Biochemist: The target is a DUF7638 domain-containing protein from Flavobacteriaceae.

Target sequence: MEYYKEKLYIEKNGKKIFGKKLPVIINNNGYYLSYITIFEDGCIDCWGLKDIDQIKSEITSGKLLQTIPDHVELECSLGTIKSSGFIPEKSNEDFIKEIEDIINELNNRDNRRIVCEKSFKKYLIEPSESNLKSLTDAYHDLPAHQKVIFEYIDEKDPLCNLMNGSEEFTLTYRKSVLKHYFKIELE

Starting minibinder: MKLKELYEKIEENLNDKSKKQLEIPAPKGKNELRLVIDFDSEDYDEEDVDLVAEFLKRQILIFLS

Predicted complex (target, then binder):
């Protein structure tokens, strides 16, 4: 059983406030793999309860990292993690989006992935300029690393291929995607 | 390659306490990128493994973007 799938909670005024852990890197006289706990009321346990603006400040200042920096040693419970080579430029906005999406999940609201998936399904079923606009906006709102919605890590993701122009929006494509990924037969 | 297959491979290797090192090479078509884990602790549990596994999966996705 994965610990990060279990709900954690704190009590406030006799009410349980549920949370979810997110792995992070702490930059404090070295680099350490740790976690923050994000709660449904928007509070975040990051060596004390903090609000989102305090977390944004720690991200901007470089104390709290999403991505391992190039050529550093990262301490963790299992040992040492090293990165050598090219590390893509990290987006602080994408890190903040991850936190926001966890808050939405904890409140049973659609995260960005679900919004994009629903918009894609709607466009496949009812193609229109309005539905395409909604899909395009939702896709580009995703953190860059989450644009692999259908769990392929290569060029086989049907939405990614549509958005980058390598796939044509045909009836055959629509029927295939709806059947295989949404279990829907298009009439 | 499906993401699920990569994740299963990562978890299998992280749970194998006989290993001293794990190397994750760069994805196809990228500049060389390695995540190397030197296993030098014996005092960890399933929660620790889950944290490292989730972190590694996320780093790989970041590199693919």
């Amino acid at each position: 059983m994965e610990y990060y799938k279990e709900k954690l909670y704190i009590e406030k005024n006799g009410k349980k406030i549920f949370g979810k852990k997110l792995p992070v890197i702490i930059n404090n006289n070295g680099y350490y793999l740790s976690y923050i706990t994000i709660f449904e009321d928007g509070c975040i346990d990051c060596w004390g309860l903090k609000d989102i603006d305090q977390i944004k400040s720690e991200i901007t200042s470089g104390k709290l990292l999403q991505t391992i920096p190039d050529h550093v040693e990262l301490e963790c419970s299992l040992g040492t993690i090293k990165s050598s080579g090219f590390i893509p430029e990290k987006s602080n906005e994408d890190f903040i989006k991850e936190i926001e999406d966890i808050i939405n999940e904890l409140n049973n609201r659609d995260n960005r992935r679900i919004v994009c998936e629903k918009s894609f399904k709607k466009y496949l079923i009812e193609p229109s300029e309005s539905n395409l606009k909604s899909l395009t906006d939702a896709y580009h709102d995703l953190p860059a690393h989450q644009k692999v919605i259908f769990e392929y890590i290569d060029e086989k993701d049907p939405l990614c291929n549509l958005m980058n122009g390598s796939e044509e929006f045909t009836l055959t494509y629509r029927k295939s995607v709806l059947k295989h990924y949404f279990k829907i037969e298009l009439e | 390659m499906k993401l699920k297959e990569l994740y299963e491979k990562i978890e299998e290797n992280l749970n194998d306490k006989s290993k001293k090192q794990l190397e994750i090479p760069a994805p196809k078509g990228k500049n060389e990128l390695r995540l190397v884990i030197d296993f030098d602790s014996e005092d960890y549990d399933e929660e620790d493994v889950d944290l490292v596994a989730e972190f590694l999966k996320r780093q790989i996705l970041i590199f693919l973007s």

All structures and effects on binding here are computed predictions, not measurements.

The first round makes K2T and E47D in the binder. What do the old residues touch?

Structural biologist: Lys2, in a loop, rests against target Tyr152, and Glu47, in helix 2, forms a salt bridge with target Lys21. The pair of mutations is predicted to be neutral, so the parent sequence stays. Neither shorter replacement holds a contact, suggesting that both interactions are dispensable.

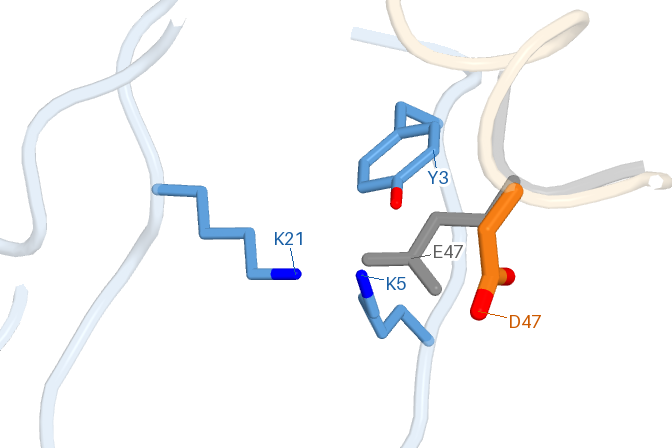
E47D near target Tyr3, Lys5 and Lys21, with the old side chain gray, the new one orange and target residues blue. Only one of the repeated predictions is pictured each time, with dashes for its possible hydrogen bonds; only those that persist from model to model count as bonds in the text.

Biochemist: What about Y7F in helix 1 with E46Q in helix 2?

Structural biologist: Neither original residue steadily contacts the target. Together the mutations are computed to be favorable, and both enter the parent sequence. The replacements also lack steady contacts, although binder Gln59 now lies against target Ile68. The contacts offer no clear explanation, and neither mutation can be credited alone.

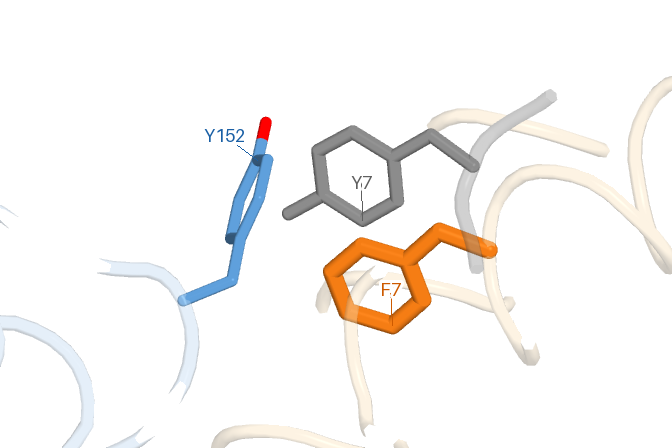
Y7F, shown with target Tyr152.

Biochemist: Next come F39I in strand 2 and I62F in helix 2.

Structural biologist: Phe39 leans on target Leu78, while Ile62 meets target Gln66, Lys90 and His145. This round is predicted to be beneficial, and both mutations carry forward. Ile39 only grazes Leu78, but Phe62 keeps the old partners and adds target Thr67 and a backbone hydrogen bond to Lys90. The aromatic ring may fill that site better, though its effect is not isolated.

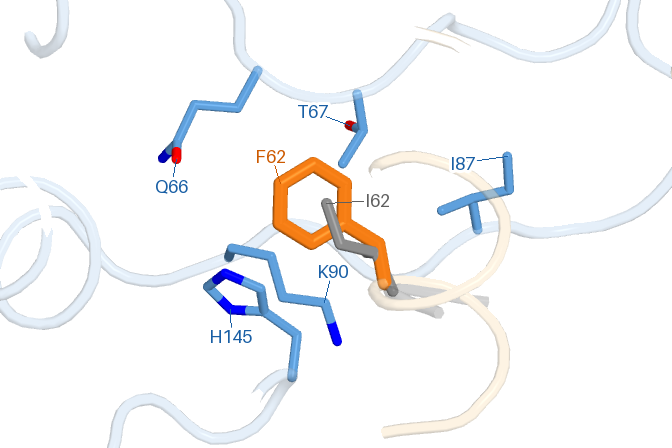
I62F among target Gln66, Thr67, Lys90 and His145.

Biochemist: How does reversing a charge in strand 2 with D38R fare?

Structural biologist: Asp38 pairs backbone to backbone with target Thr80. The prediction is neutral, so aspartate stays. Arg38 preserves the pairing and adds a hydrogen bond to Thr80, but brings positive charge near target Lys82. Those effects may cancel.

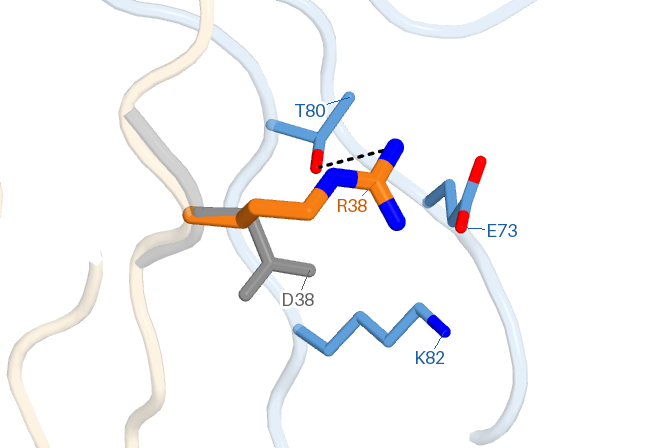
D38R with target Glu73, Thr80 and Lys82.

Biochemist: And E32A with I37Q, on the same strand?

Structural biologist: Glu32 brushes target Ser84 and Gly85, and Ile37 nestles against target Leu78 and Ile81. The combination is predicted to be deleterious and is dropped. The binder shifts: Ala32 takes over the backbone pairing with Ser84 from binder Arg34, and Gln37 scarcely reaches target Leu78 and Gly79. A polar amide probably suits this hydrophobic patch poorly, though E32A may contribute.

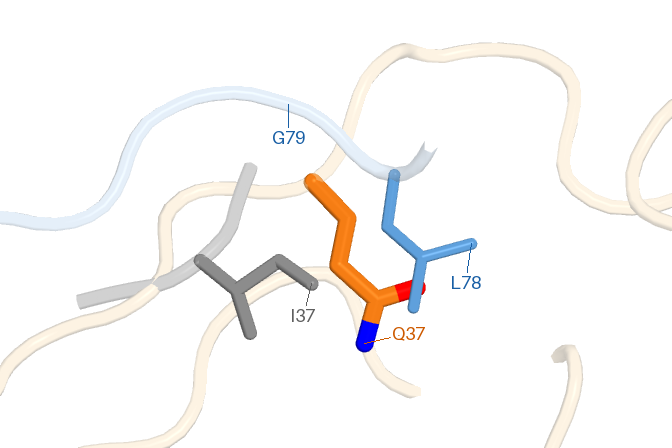
I37Q near target Leu78 and Gly79, with the old binder overlaid on the new pose.

Biochemist: What happens with Y44L, in the loop before helix 2?

Structural biologist: Tyr44 sits against target Leu78. Its replacement is computed to be neutral and is not kept. Leu44 makes only glancing contact, and binder Ser41 and Asp48 lose hydrogen bonds to target Ser77. This loop apparently tolerates some loosening.

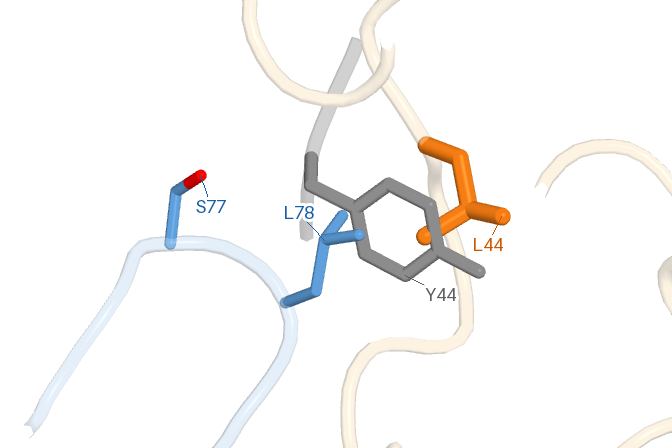
Y44L beside target Ser77 and Leu78.

Biochemist: The next round pairs two loop mutations, K2T and D40T.

Structural biologist: Lys2 contacts target Tyr152, and Asp40 shares a backbone hydrogen bond with target Leu78. With a neutral prediction, the parent sequence stands. Thr2 just skims target Ile153, while Thr40 retains the backbone bond, which evidently does not require a carboxylate side chain.

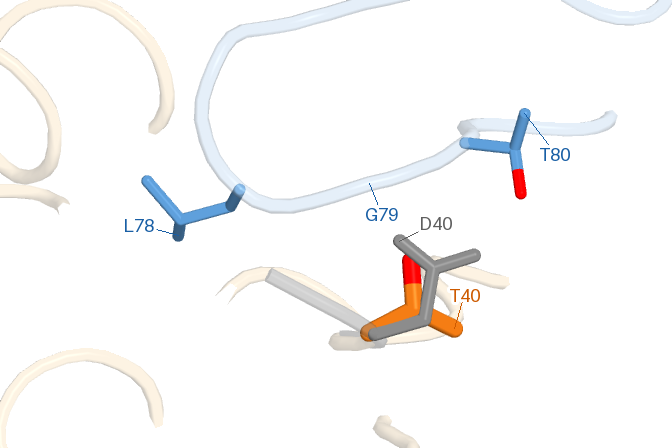
D40T with target Leu78, Gly79 and Thr80.

Biochemist: What do E32D and D38S do in strand 2?

Structural biologist: Glu32 lightly touches target Ser84 and Gly85, and Asp38 pairs with target Thr80. These mutations are predicted to be neutral and are left behind. Both shorter residues reproduce those contacts. As with arginine, position 38 seems to contribute mainly through its backbone.

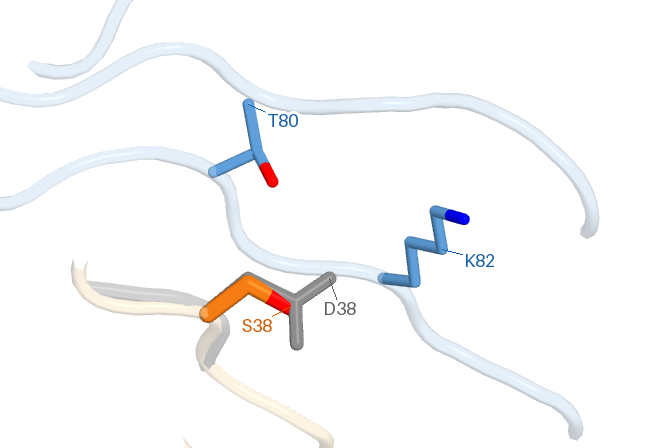
D38S near target Thr80 and Lys82.

Biochemist: How about K2T with another loop mutation, S41N?

Structural biologist: Lys2 lies on target Tyr152. Ser41 hydrogen-bonds to the backbones of target Ser77 and Leu78 and also rests against Leu78. The computed effect is neutral, and neither mutation is adopted. Thr2 has no lasting contact, but Asn41 maintains everything serine did, so another small polar residue appears to serve.

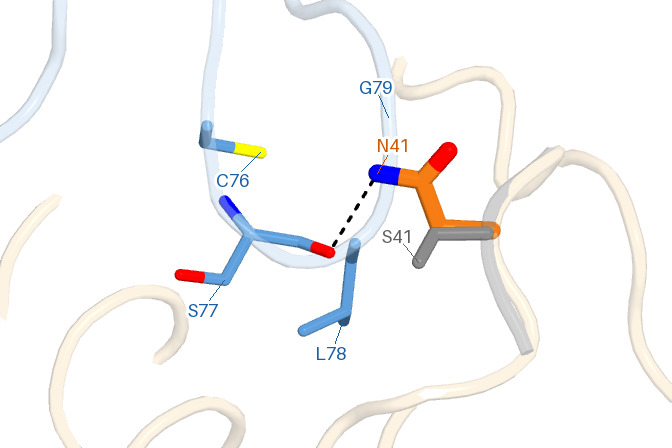
S41N beside target Cys76, Ser77, Leu78 and Gly79.

Biochemist: Then there are L33Q in strand 2 and F55M in helix 2.

Structural biologist: Binder Leu33 touches target Ile87, while Phe55 occupies a hydrophobic patch formed by the target's Pro23, Ile25, Leu33, Leu74 and Ile81. This round is predicted to be neutral, leaving the parent sequence unchanged. Gln33 hydrogen-bonds to the backbone of target Gly85, and Met55 trades target Leu74 and Ile81 for Val24 and Ile68. Flexible, nonpolar methionine plausibly stands in for the ring, although the two mutations could offset each other.

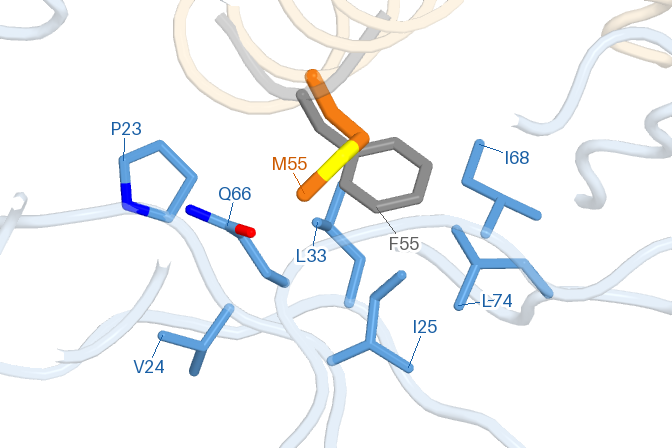
F55M among target Pro23, Val24, Ile25, Leu33, Ile68 and Leu74.

Biochemist: What follows from L6I in helix 1 and V36E in strand 2?

Structural biologist: Leu6 grazes target Ile153, and Val36 pairs with the backbone of target Lys82. The result is computed to be neutral, so neither is retained. Ile6 has no stable contact. Glu36 keeps the pairing without forming a salt bridge to Lys82, which may be why its charge brings no evident gain.

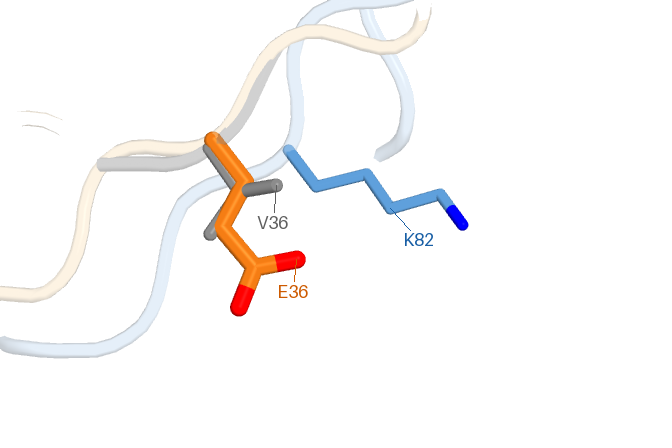
V36E with target Lys82.

Biochemist: And K2T by itself?

Structural biologist: Lys2 again starts against target Tyr152. Alone, the mutation is predicted to be neutral, and lysine remains. Thr2 hardly reaches target Ile153, and binder Met1 loses its backbone hydrogen bond to target Asp154. These terminal contacts seem to matter little.

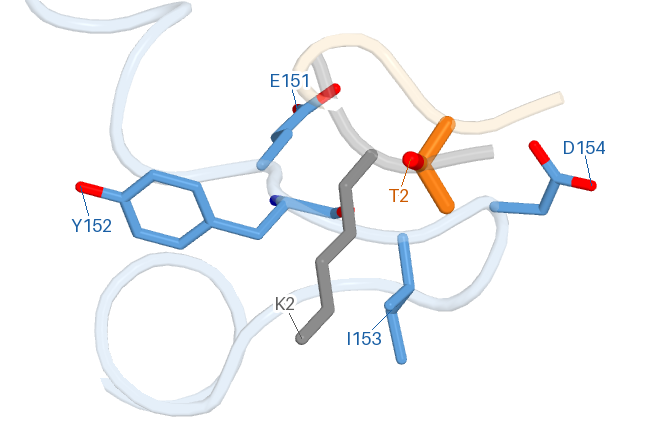
K2T near target Glu151, Tyr152, Ile153 and Asp154.

Biochemist: What about L35Y in strand 2 with Y44W in the following loop?

Structural biologist: Leu35 contacts target Ser83, and Tyr44 contacts target Leu78. The pair is computed to be unfavorable and is discarded. Both larger residues keep those partners, and Tyr35 adds target Ile68. However, binder Ile37 and Val49 come away from Leu78, and binder Gln59 loses its hydrogen bond to the Ile68 backbone. Extra bulk at either position may disturb the neighboring fit.

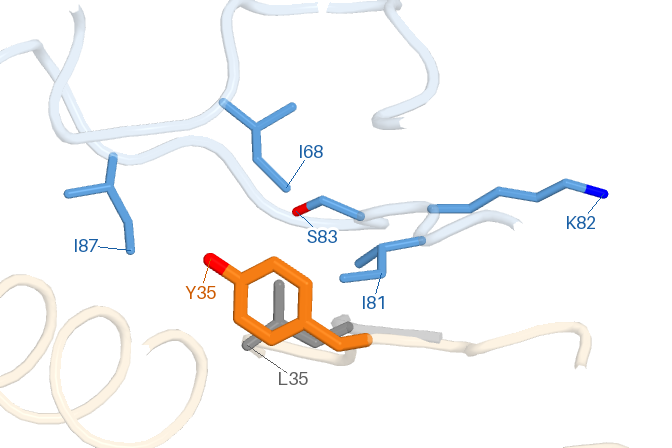
L35Y with target Ile68, Ile81, Ser83 and Ile87.

Biochemist: How does L6D in helix 1 turn out?

Structural biologist: Leu6 has only marginal contact with target Ile153. Aspartate is predicted to be beneficial and joins the parent sequence. Asp6 has no steady partner, but binder Leu3, Gln59 and Leu61 gain contacts with target Tyr152, Ile87 and Val148, respectively. Each of those also appears in a neutral round, so the contacts leave the improvement unexplained.

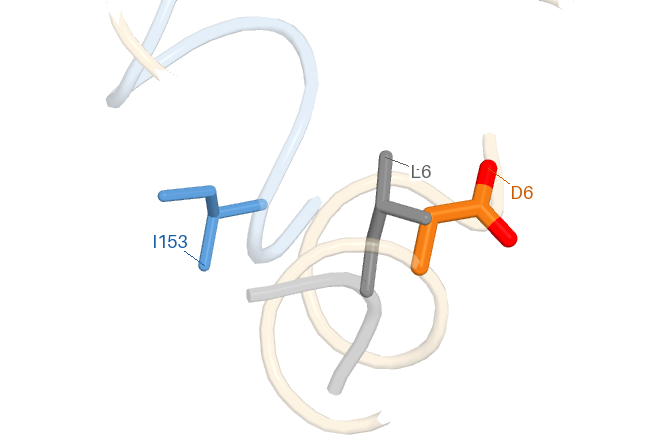
L6D, shown with target Ile153.

Biochemist: What about L64M and S65G, at the binder's C terminus?

Structural biologist: Leu64, ending helix 2, rests on target Val148. Ser65 hydrogen-bonds to target Lys90 and sits against target Ala144 and His145. This combination is predicted to be deleterious, so the parent sequence holds. Met64 has no persistent contact, and Gly65 loses the hydrogen bond and only brushes Ala144 and His145. Lost packing and added flexibility probably loosen this end, though the mutations cannot be separated.

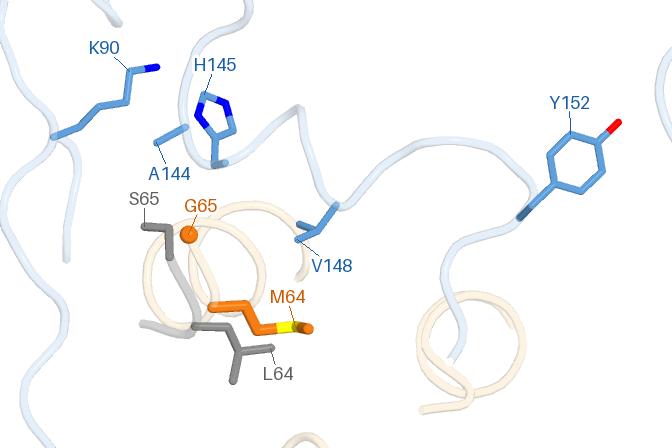
S65G and L64M near target Lys90, Ala144, His145 and Val148.

Biochemist: Which design is best overall?

Structural biologist: The one carrying L6D, Y7F, F39I, E46Q and I62F. It is computed to be far more favorable than the start, with a confidently predicted interface.

Final sequence: MKLKEDFEKIEENLNDKSKKQLEIPAPKGKNELRLVIDIDSEDYDQEDVDLVAEFLKRQILFFLS

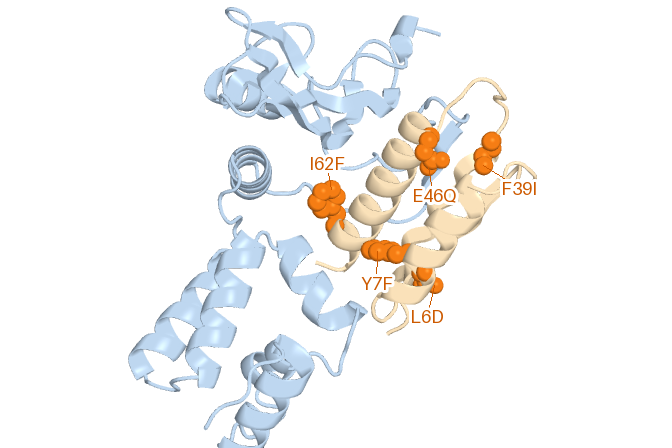
The final complex, with the target pale blue, the binder pale orange and side chains that differ from the start as orange spheres.

Biochemist: What does this target want from a binder?

Structural biologist: The predictions favor a paired strand beside a largely hydrophobic helix face. Binder positions 34, 36, 38 and 40 form backbone bonds with target Ser84, Lys82, Thr80 and Leu78, and the last three positions tolerate the side chains tried. Nonpolar Ile37 and Val49 cover target Leu78, with a small polar residue at 41 bonding nearby.

Along helix 2, the favored design has a large hydrophobic residue at 55, Gln59 bonding to the target backbone, and phenylalanine at 62 against target Lys90 and His145. Leu64 and Ser65 hold the end. Away from steady contacts, the predictions favor Asp6, and Phe7 together with Gln46.

They disfavor polar glutamine at 37, larger aromatics at 35 and 44, and methionine and glycine at 64 and 65, though each of those warnings rests on a double mutation.